Side-chain edits at the interface of a minibinder with a DsrE family protein

The starting design was an 86-residue minibinder that laid its first two helices, and the loop after them, against a helical surface of a DsrE family protein from Bacteroidia. All structures and binding outcomes described here were computational estimates, and none was measured.

Target sequence: MSANDKLTILWTTDNKDTVFNMLAMYALNSKNRGWWKHINIILWGASVKLVANDTQVQTEILEMLQSGITIEACQDCCENFGVASIITNLGITVRYMGIPLTEYLKNGEKILSI

Starting binder sequence: SFREALGEAVAVADGEMRKLIVQVARTWRSIVFAEDGASRESVERAARRLEQLKREARRLTSDPRMLRLFERAVEAAIREMREVVQ

The predicted pose of the binder on its target:
Amino acid sequence: MSANDKLTILWTTDNKDTVFNMLAMYALNSKNRGWWKHINIILWGASVKLVANDTQVQTEILEMLQSGITIEACQDCCENFGVASIITNLGITVRYMGIPLTEYLKNGEKILSI
Amino acid sequence: SFREALGEAVAVADGEMRKLIVQVARTWRSIVFAEDGASRESVERAARRLEQLKREARRLTSDPRMLRLFERAVEAAIREMREVVQ
């Protein structure tokens, strides 16, 4: 798999306007238009709480998953907020992300932080 | 707004209704964020597709609350899509 075919979005923000008008817009449009063959999203930080609690944001999550975007979430954040079951029930993979993110960075993967 | 109506529908929906709700969102996005802008023709085709989804919803559930919320979301989407070409 070519490194130019994959984008990773590190999603930390809980700002809904940024989610709807930048993050979800770019991820869904770029995936659907074929600009990126593979998009992976990492929920880390405040975004985990937002996704667990906001049904408008959850509709974006469901649309992303149906478009073939993969989504994973920081397990420590899910445990700290007590929302692991809610997050996994949306179809999001929960795991420890410290080592995976470090490996992505060291391997030179394309990472967009929001 | 459409996102507000959509969120209300998702909160009540089972797995099959969630699939329909996602189709509403995808249709709305194809118009509102069309790469070269939307035409009146494409908006009206999308509106007809959303009206078909209302009929599909009635086949999937008889729950009047689910149907009311889904139909509100569809009407909000159609309104927003039509505003794009005004």

The binder's first helix ran past target residues Phe20, Thr55, Thr59 and Glu60, while its second crossed Leu62, Glu63 and Gln66 and reached toward Met25 and Arg33. Each candidate carried edits to the binder and was compared with the parent sequence, meaning the best design up to that point.

The first candidate, Glu8Arg, reversed the charge of a first-helix residue that only grazed target Thr55. Its predicted binding was judged equivalent to that of the parent sequence, which was retained. The arginine made the same marginal contact, suggesting that this peripheral site could accommodate either charge.

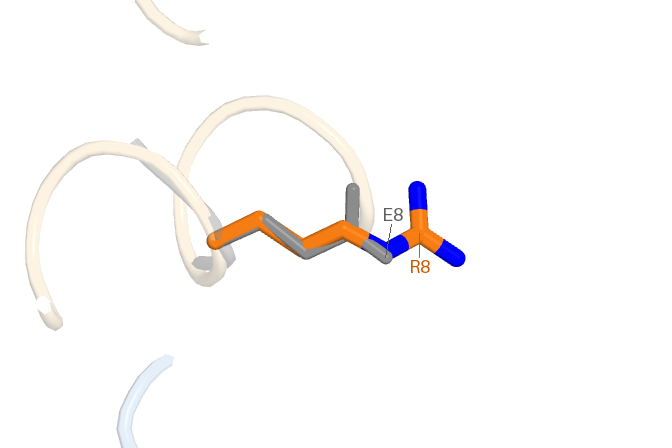
Glu8Arg is shown with the old side chain in gray and the new in orange; target residues, blue in other close-ups, are too distant to be drawn. Here and below, any dashes link polar atoms that lie close in one sampled model; the text counts only contacts that most of the models share.

Glu8Asp kept the negative charge at the same site near target Thr55 but shortened the side chain by one carbon. This variant was predicted to bind better, and it became the parent sequence. Aspartate still only brushed Thr55, so the contacts did not explain the gain.

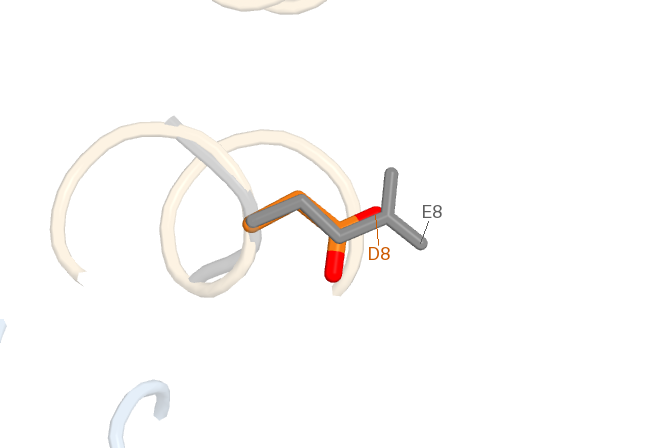
Glu8Asp is shown on the binder, with no target residue near enough to be drawn.

Val22Lys placed a long, charged side chain in the second helix, where valine had rested against target Leu62, Glu63 and Gln66. Predicted binding fell sharply, and the edit was discarded. No reliable bound arrangement emerged. Although lysine might have paired with Glu63, it probably needed more room and more access to water than this site offered.

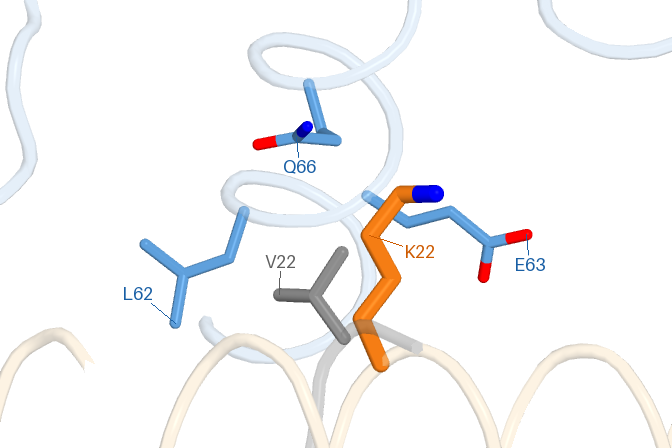
Val22Lys is shown beside target Leu62, Glu63 and Gln66.

Arg29Met replaced a second-helix arginine that lay against target Leu28 and formed salt bridges with Glu60 and Glu63. The edit made the design a far poorer predicted binder, so arginine stayed. The variant could not be placed on the target with confidence. Methionine is long enough to offer similar packing, which pointed to the lost pairing with the two glutamates as the likely cause.

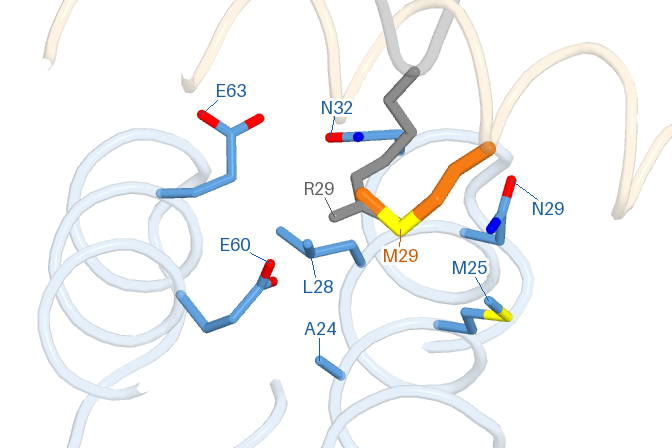
Arg29Met is shown among target residues including Leu28, Asn32, Glu60 and Glu63.

Val22Ile added a single carbon to the valine seated against target Leu62, Glu63 and Gln66. Introducing it lowered predicted binding greatly, and it was not kept. The modelled complex was too uncertain for contacts to be assigned. Because isoleucine shares valine's nonpolar, branched character, the result suggested a limit on size where the helices met.

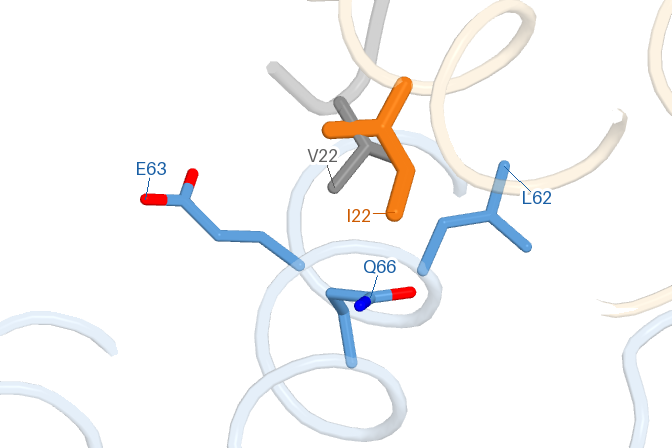
Val22Ile is shown with target Leu62, Glu63 and Gln66.

The next candidate combined Arg29Glu with Ala34Glu. The arginine had bridged target Glu60 and Glu63 and touched Leu28, whereas the loop alanine had scarcely reached target Arg33. The effect on computed binding was strongly detrimental, and neither edit was retained. No dependable pose was found. A carboxylate at binder position 29 would plausibly repel both target glutamates, although its effect could not be separated from that of the loop edit.

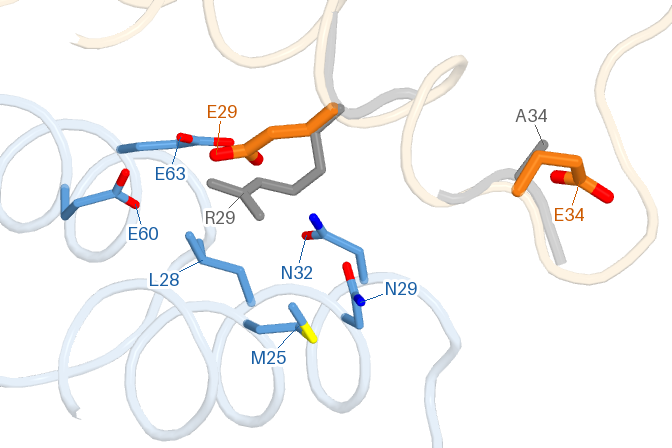
The Arg29Glu and Ala34Glu variant is laid onto the parent's pose, near target residues including Met25, Leu28, Glu60 and Glu63.

Gly7Ala and Glu35Phe altered a first-helix glycine that made a backbone hydrogen bond to target Thr55 and a loop glutamate that leaned on target Arg33. Predicted binding was judged worse, and the parent sequence stood. Phenylalanine gathered contacts with target Met25, Tyr26, Asn29, Arg33 and Trp35, but alanine lost the hydrogen bond and only skimmed Thr55 and Thr59. Elsewhere, binder Val10 moved from target Thr59 to Leu62, binder Ala25 met Glu63, and binder Arg26 exchanged Glu63 and Ser67 for Asn32. The binder appeared to have shifted, at a cost that the new aromatic packing did not repay, and either edit could have been responsible.

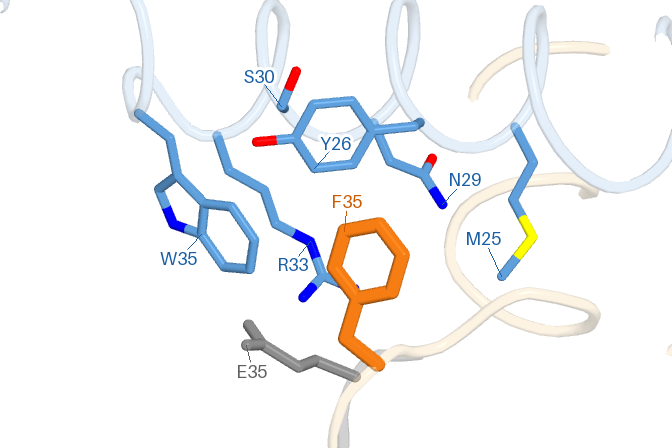
Glu35Phe is shown with the old binder laid onto the new pose, near target residues including Met25, Tyr26, Arg33 and Trp35.

Leu6Ala and Val22Ala trimmed one side chain on each interface helix. The leucine had touched target Thr59, and the valine Leu62, Glu63 and Gln66. The resulting interface was predicted to bind better, and both edits were carried forward. Binder Ala6 still met Thr59, and Ala22 kept Leu62 and Gln66. Binder Val10 now also reached target Thr55 and Leu62, and binder Arg18 hydrogen-bonded to the backbone of target Asn89, although binder Arg26 lost its packing against Glu63. Smaller side chains may have let the helices settle closer, consistent with the results for larger residues at position 22, but neither edit was tested alone.

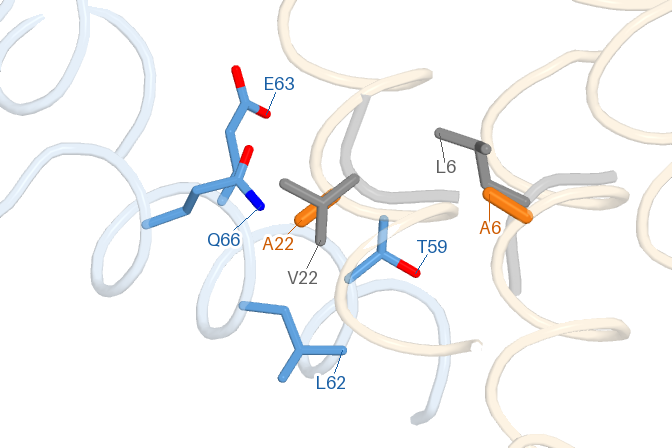
Leu6Ala and Val22Ala are shown with target Thr59, Leu62, Glu63 and Gln66.

Arg26Ser shortened a second-helix residue that, in the parent sequence, hydrogen-bonded to target Asn32 and Ser67. Predicted binding went up, and this candidate became the parent sequence. Serine sat against target Glu63 and hydrogen-bonded to Gln66, which also gained a backbone hydrogen bond from binder Ala22 while losing one from binder Lys19. A short hydroxyl side chain probably suited the close approach of the helices, supplying a polar contact without the cost of immobilizing a flexible arginine.

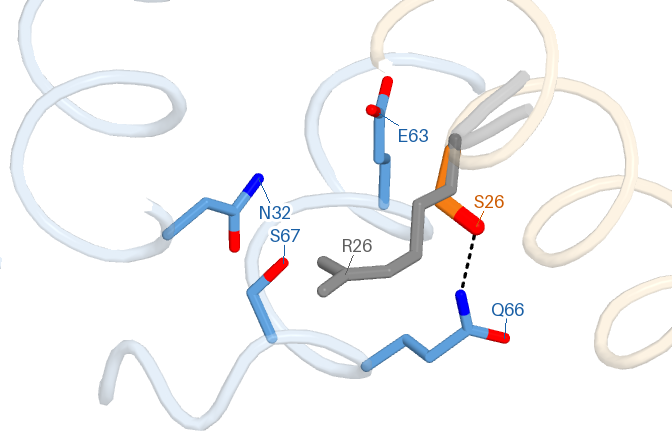
Arg26Ser is shown with target Asn32, Glu63, Gln66 and Ser67.

Arg3Met was then paired with Ser26Thr. The first-helix arginine had lain against target Phe20 and formed a salt bridge with Glu60, while the serine had engaged Glu63 and Gln66. Together the edits made the design bind worse in the prediction, and both were dropped. Methionine touched target Gln56, Thr59 and Glu60, but without the salt bridge or the Phe20 contact. Threonine only grazed target Glu63, Gln66 and Ser67, and binder Gln23 lost its backbone hydrogen bond to Gln66. The loss of polar interactions at either site could have accounted for the decline.

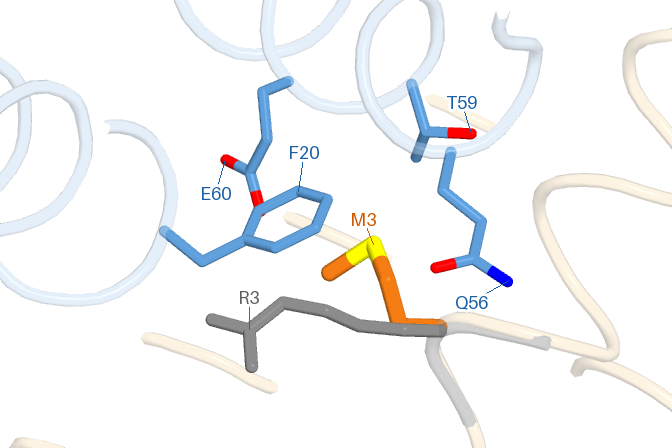
Arg3Met is shown with target Phe20, Gln56, Thr59 and Glu60.

Glu16Pro and Glu35Leu removed two acidic residues, one early in the second helix with no persistent target contact and one in the loop against target Arg33. Their effect on predicted binding was roughly neutral, and neither was adopted. Proline stayed clear of the target and leucine kept the Arg33 contact, suggesting that the loop did not require a negative charge there. Binder Ser26 lost its contacts with target Glu63 and Gln66, and the structure did not explain why this carried no evident cost.

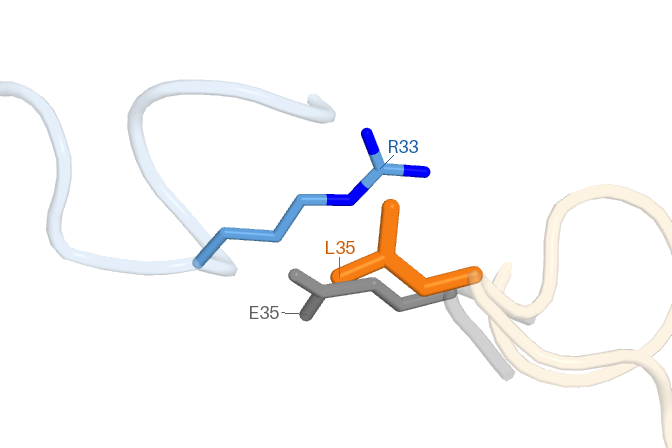
Glu35Leu is shown beside target Arg33.

Val10Asn introduced an amide where a first-helix valine had nestled among target Thr55, Thr59 and Leu62. Its computed binding was judged far worse than that of the parent sequence, so valine remained. Asparagine hydrogen-bonded to Thr59 but gave up the packing. Binder Arg18 also lost its bond to target Asn89, and binder Ala22 and Gln23 each lost a contact with Gln66. The new hydrogen bond was apparently a poor substitute for a nonpolar contact that helped seat both helices.

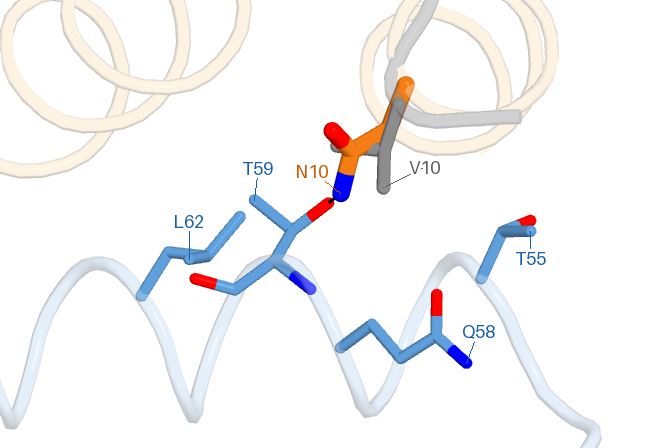
Val10Asn is shown with target Thr55, Gln58, Thr59 and Leu62.

Arg29Leu with Glu35Arg removed the arginine that touched target Leu28 and bridged Glu60 and Glu63, while placing another at the loop position beside target Arg33. This interface was predicted to bind much worse, and the candidate was set aside. It yielded no trustworthy complex. Repulsion from Arg33 may have contributed, but the outcome matched those of the other candidates lacking the positive charge at binder position 29.

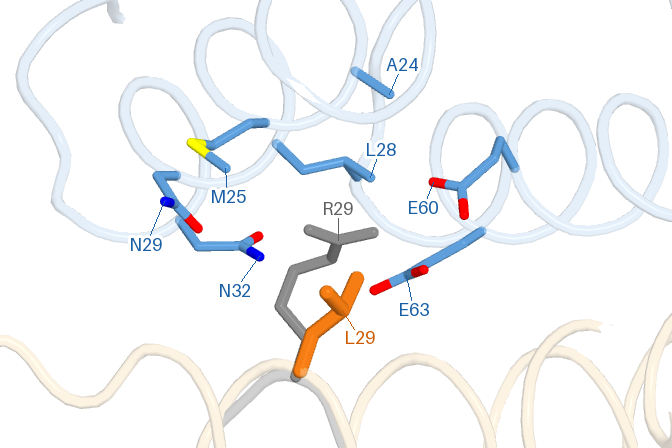
Arg29Leu is shown with the variant laid onto the parent's pose, near target residues including Leu28, Glu60 and Glu63.

Ala25Arg enlarged a second-helix alanine that lay against target Glu63. Modelled binding dropped steeply, and alanine was kept. The variant's position on the target was uncertain. Despite the acidic residues nearby, there was probably too little space between the helices for arginine to exploit them.

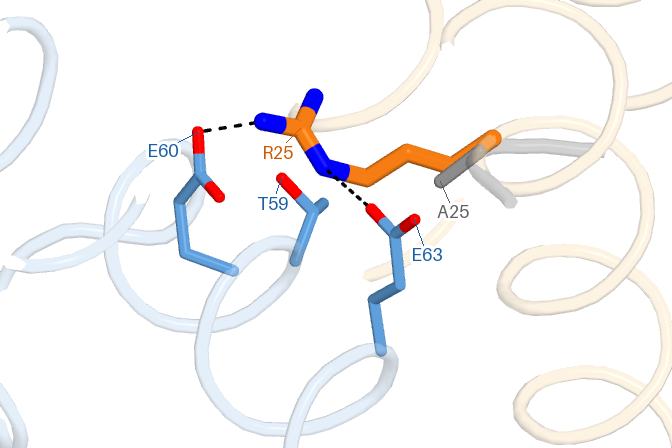
Ala25Arg is shown with target Thr59, Glu60 and Glu63.

Arg18Lys conserved the charge of a second-helix residue that rested on target Leu62 and hydrogen-bonded to the backbone of Asn89. Introducing it left predicted binding about level, and the parent sequence was unchanged. Lysine kept the Leu62 contact without the hydrogen bond, and binder Ser26 lost its bond to target Gln66. Neither bond therefore seemed essential.

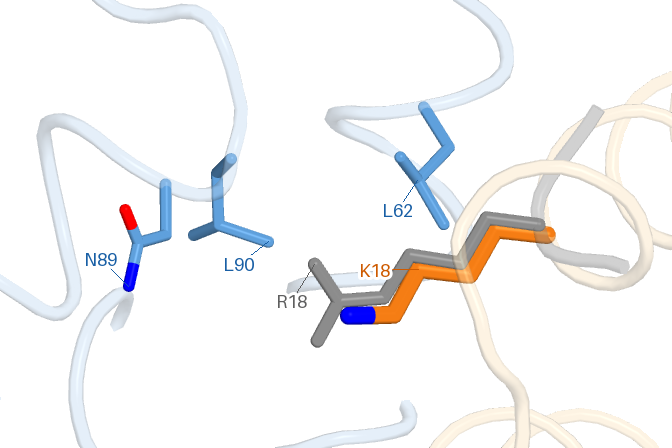
Arg18Lys is shown with target Leu62, Asn89 and Leu90.

Arg18Tyr put an uncharged aromatic ring in place of the same arginine, next to target Leu62 and Asn89. The predicted effect on binding was approximately neutral, and arginine was retained. Tyrosine lay against target Leu62 and Leu90, while binder Phe33 lost its contacts with target Met25 and Arg33. The added packing may have offset those losses. All three residues examined at position 18 covered Leu62, which probably mattered more than their charge.

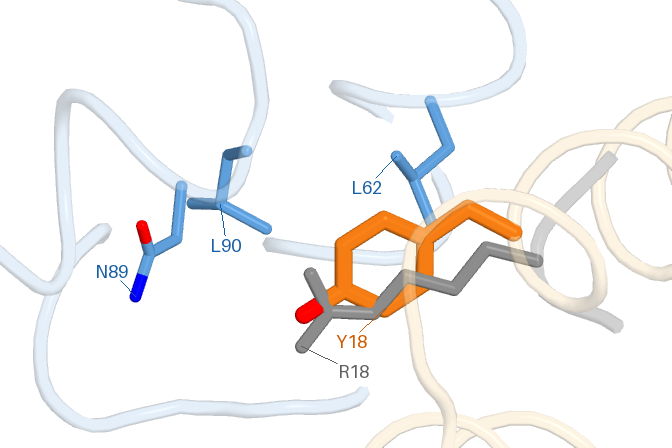
Arg18Tyr is shown beside target Leu62, Asn89 and Leu90.

The best design overall was the one that emerged from Arg26Ser and also carried Leu6Ala, Glu8Asp and Val22Ala. It was predicted to bind far better than the starting design, and its interface was modelled with confidence.

Final binder sequence: SFREAAGDAVAVADGEMRKLIAQVASTWRSIVFAEDGASRESVERAARRLEQLKREARRLTSDPRMLRLFERAVEAAIREMREVVQ

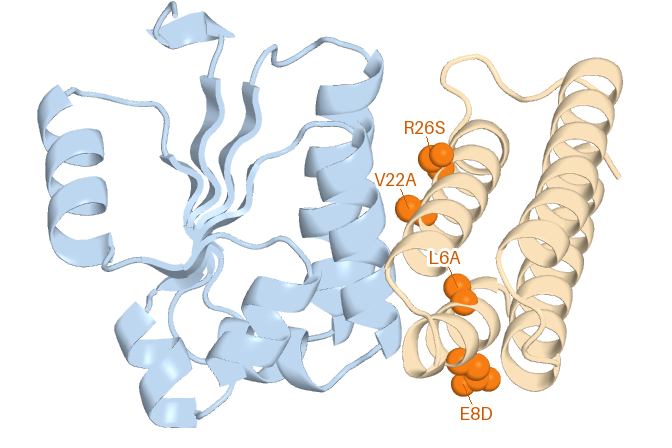
The whole final complex is shown with the target in pale blue, the binder in pale orange and the side chains that differ from the start as orange spheres.

Taken together, the predictions favored a binder anchored by arginine at position 29, paired with target Glu60 and Glu63, and by a compact nonpolar residue such as valine at position 10, against target Thr55, Thr59 and Leu62. Around these they favored small side chains: alanine at 22 and 25 and serine at 26, facing the target's Leu62, Glu63 and Gln66. Paired edits gave less direct support to binder Arg3, Ala6 and Gly7, and aspartate was preferred at position 8 for no evident structural reason. Position 18 accepted varied side chains that covered target Leu62, and position 35 tolerated leucine. The changes to avoid, on these predictions, were removing the positive charge at 29, placing a polar amide at 10, and adding bulk at 22 or 25, even where an opposite charge on the target lay close by.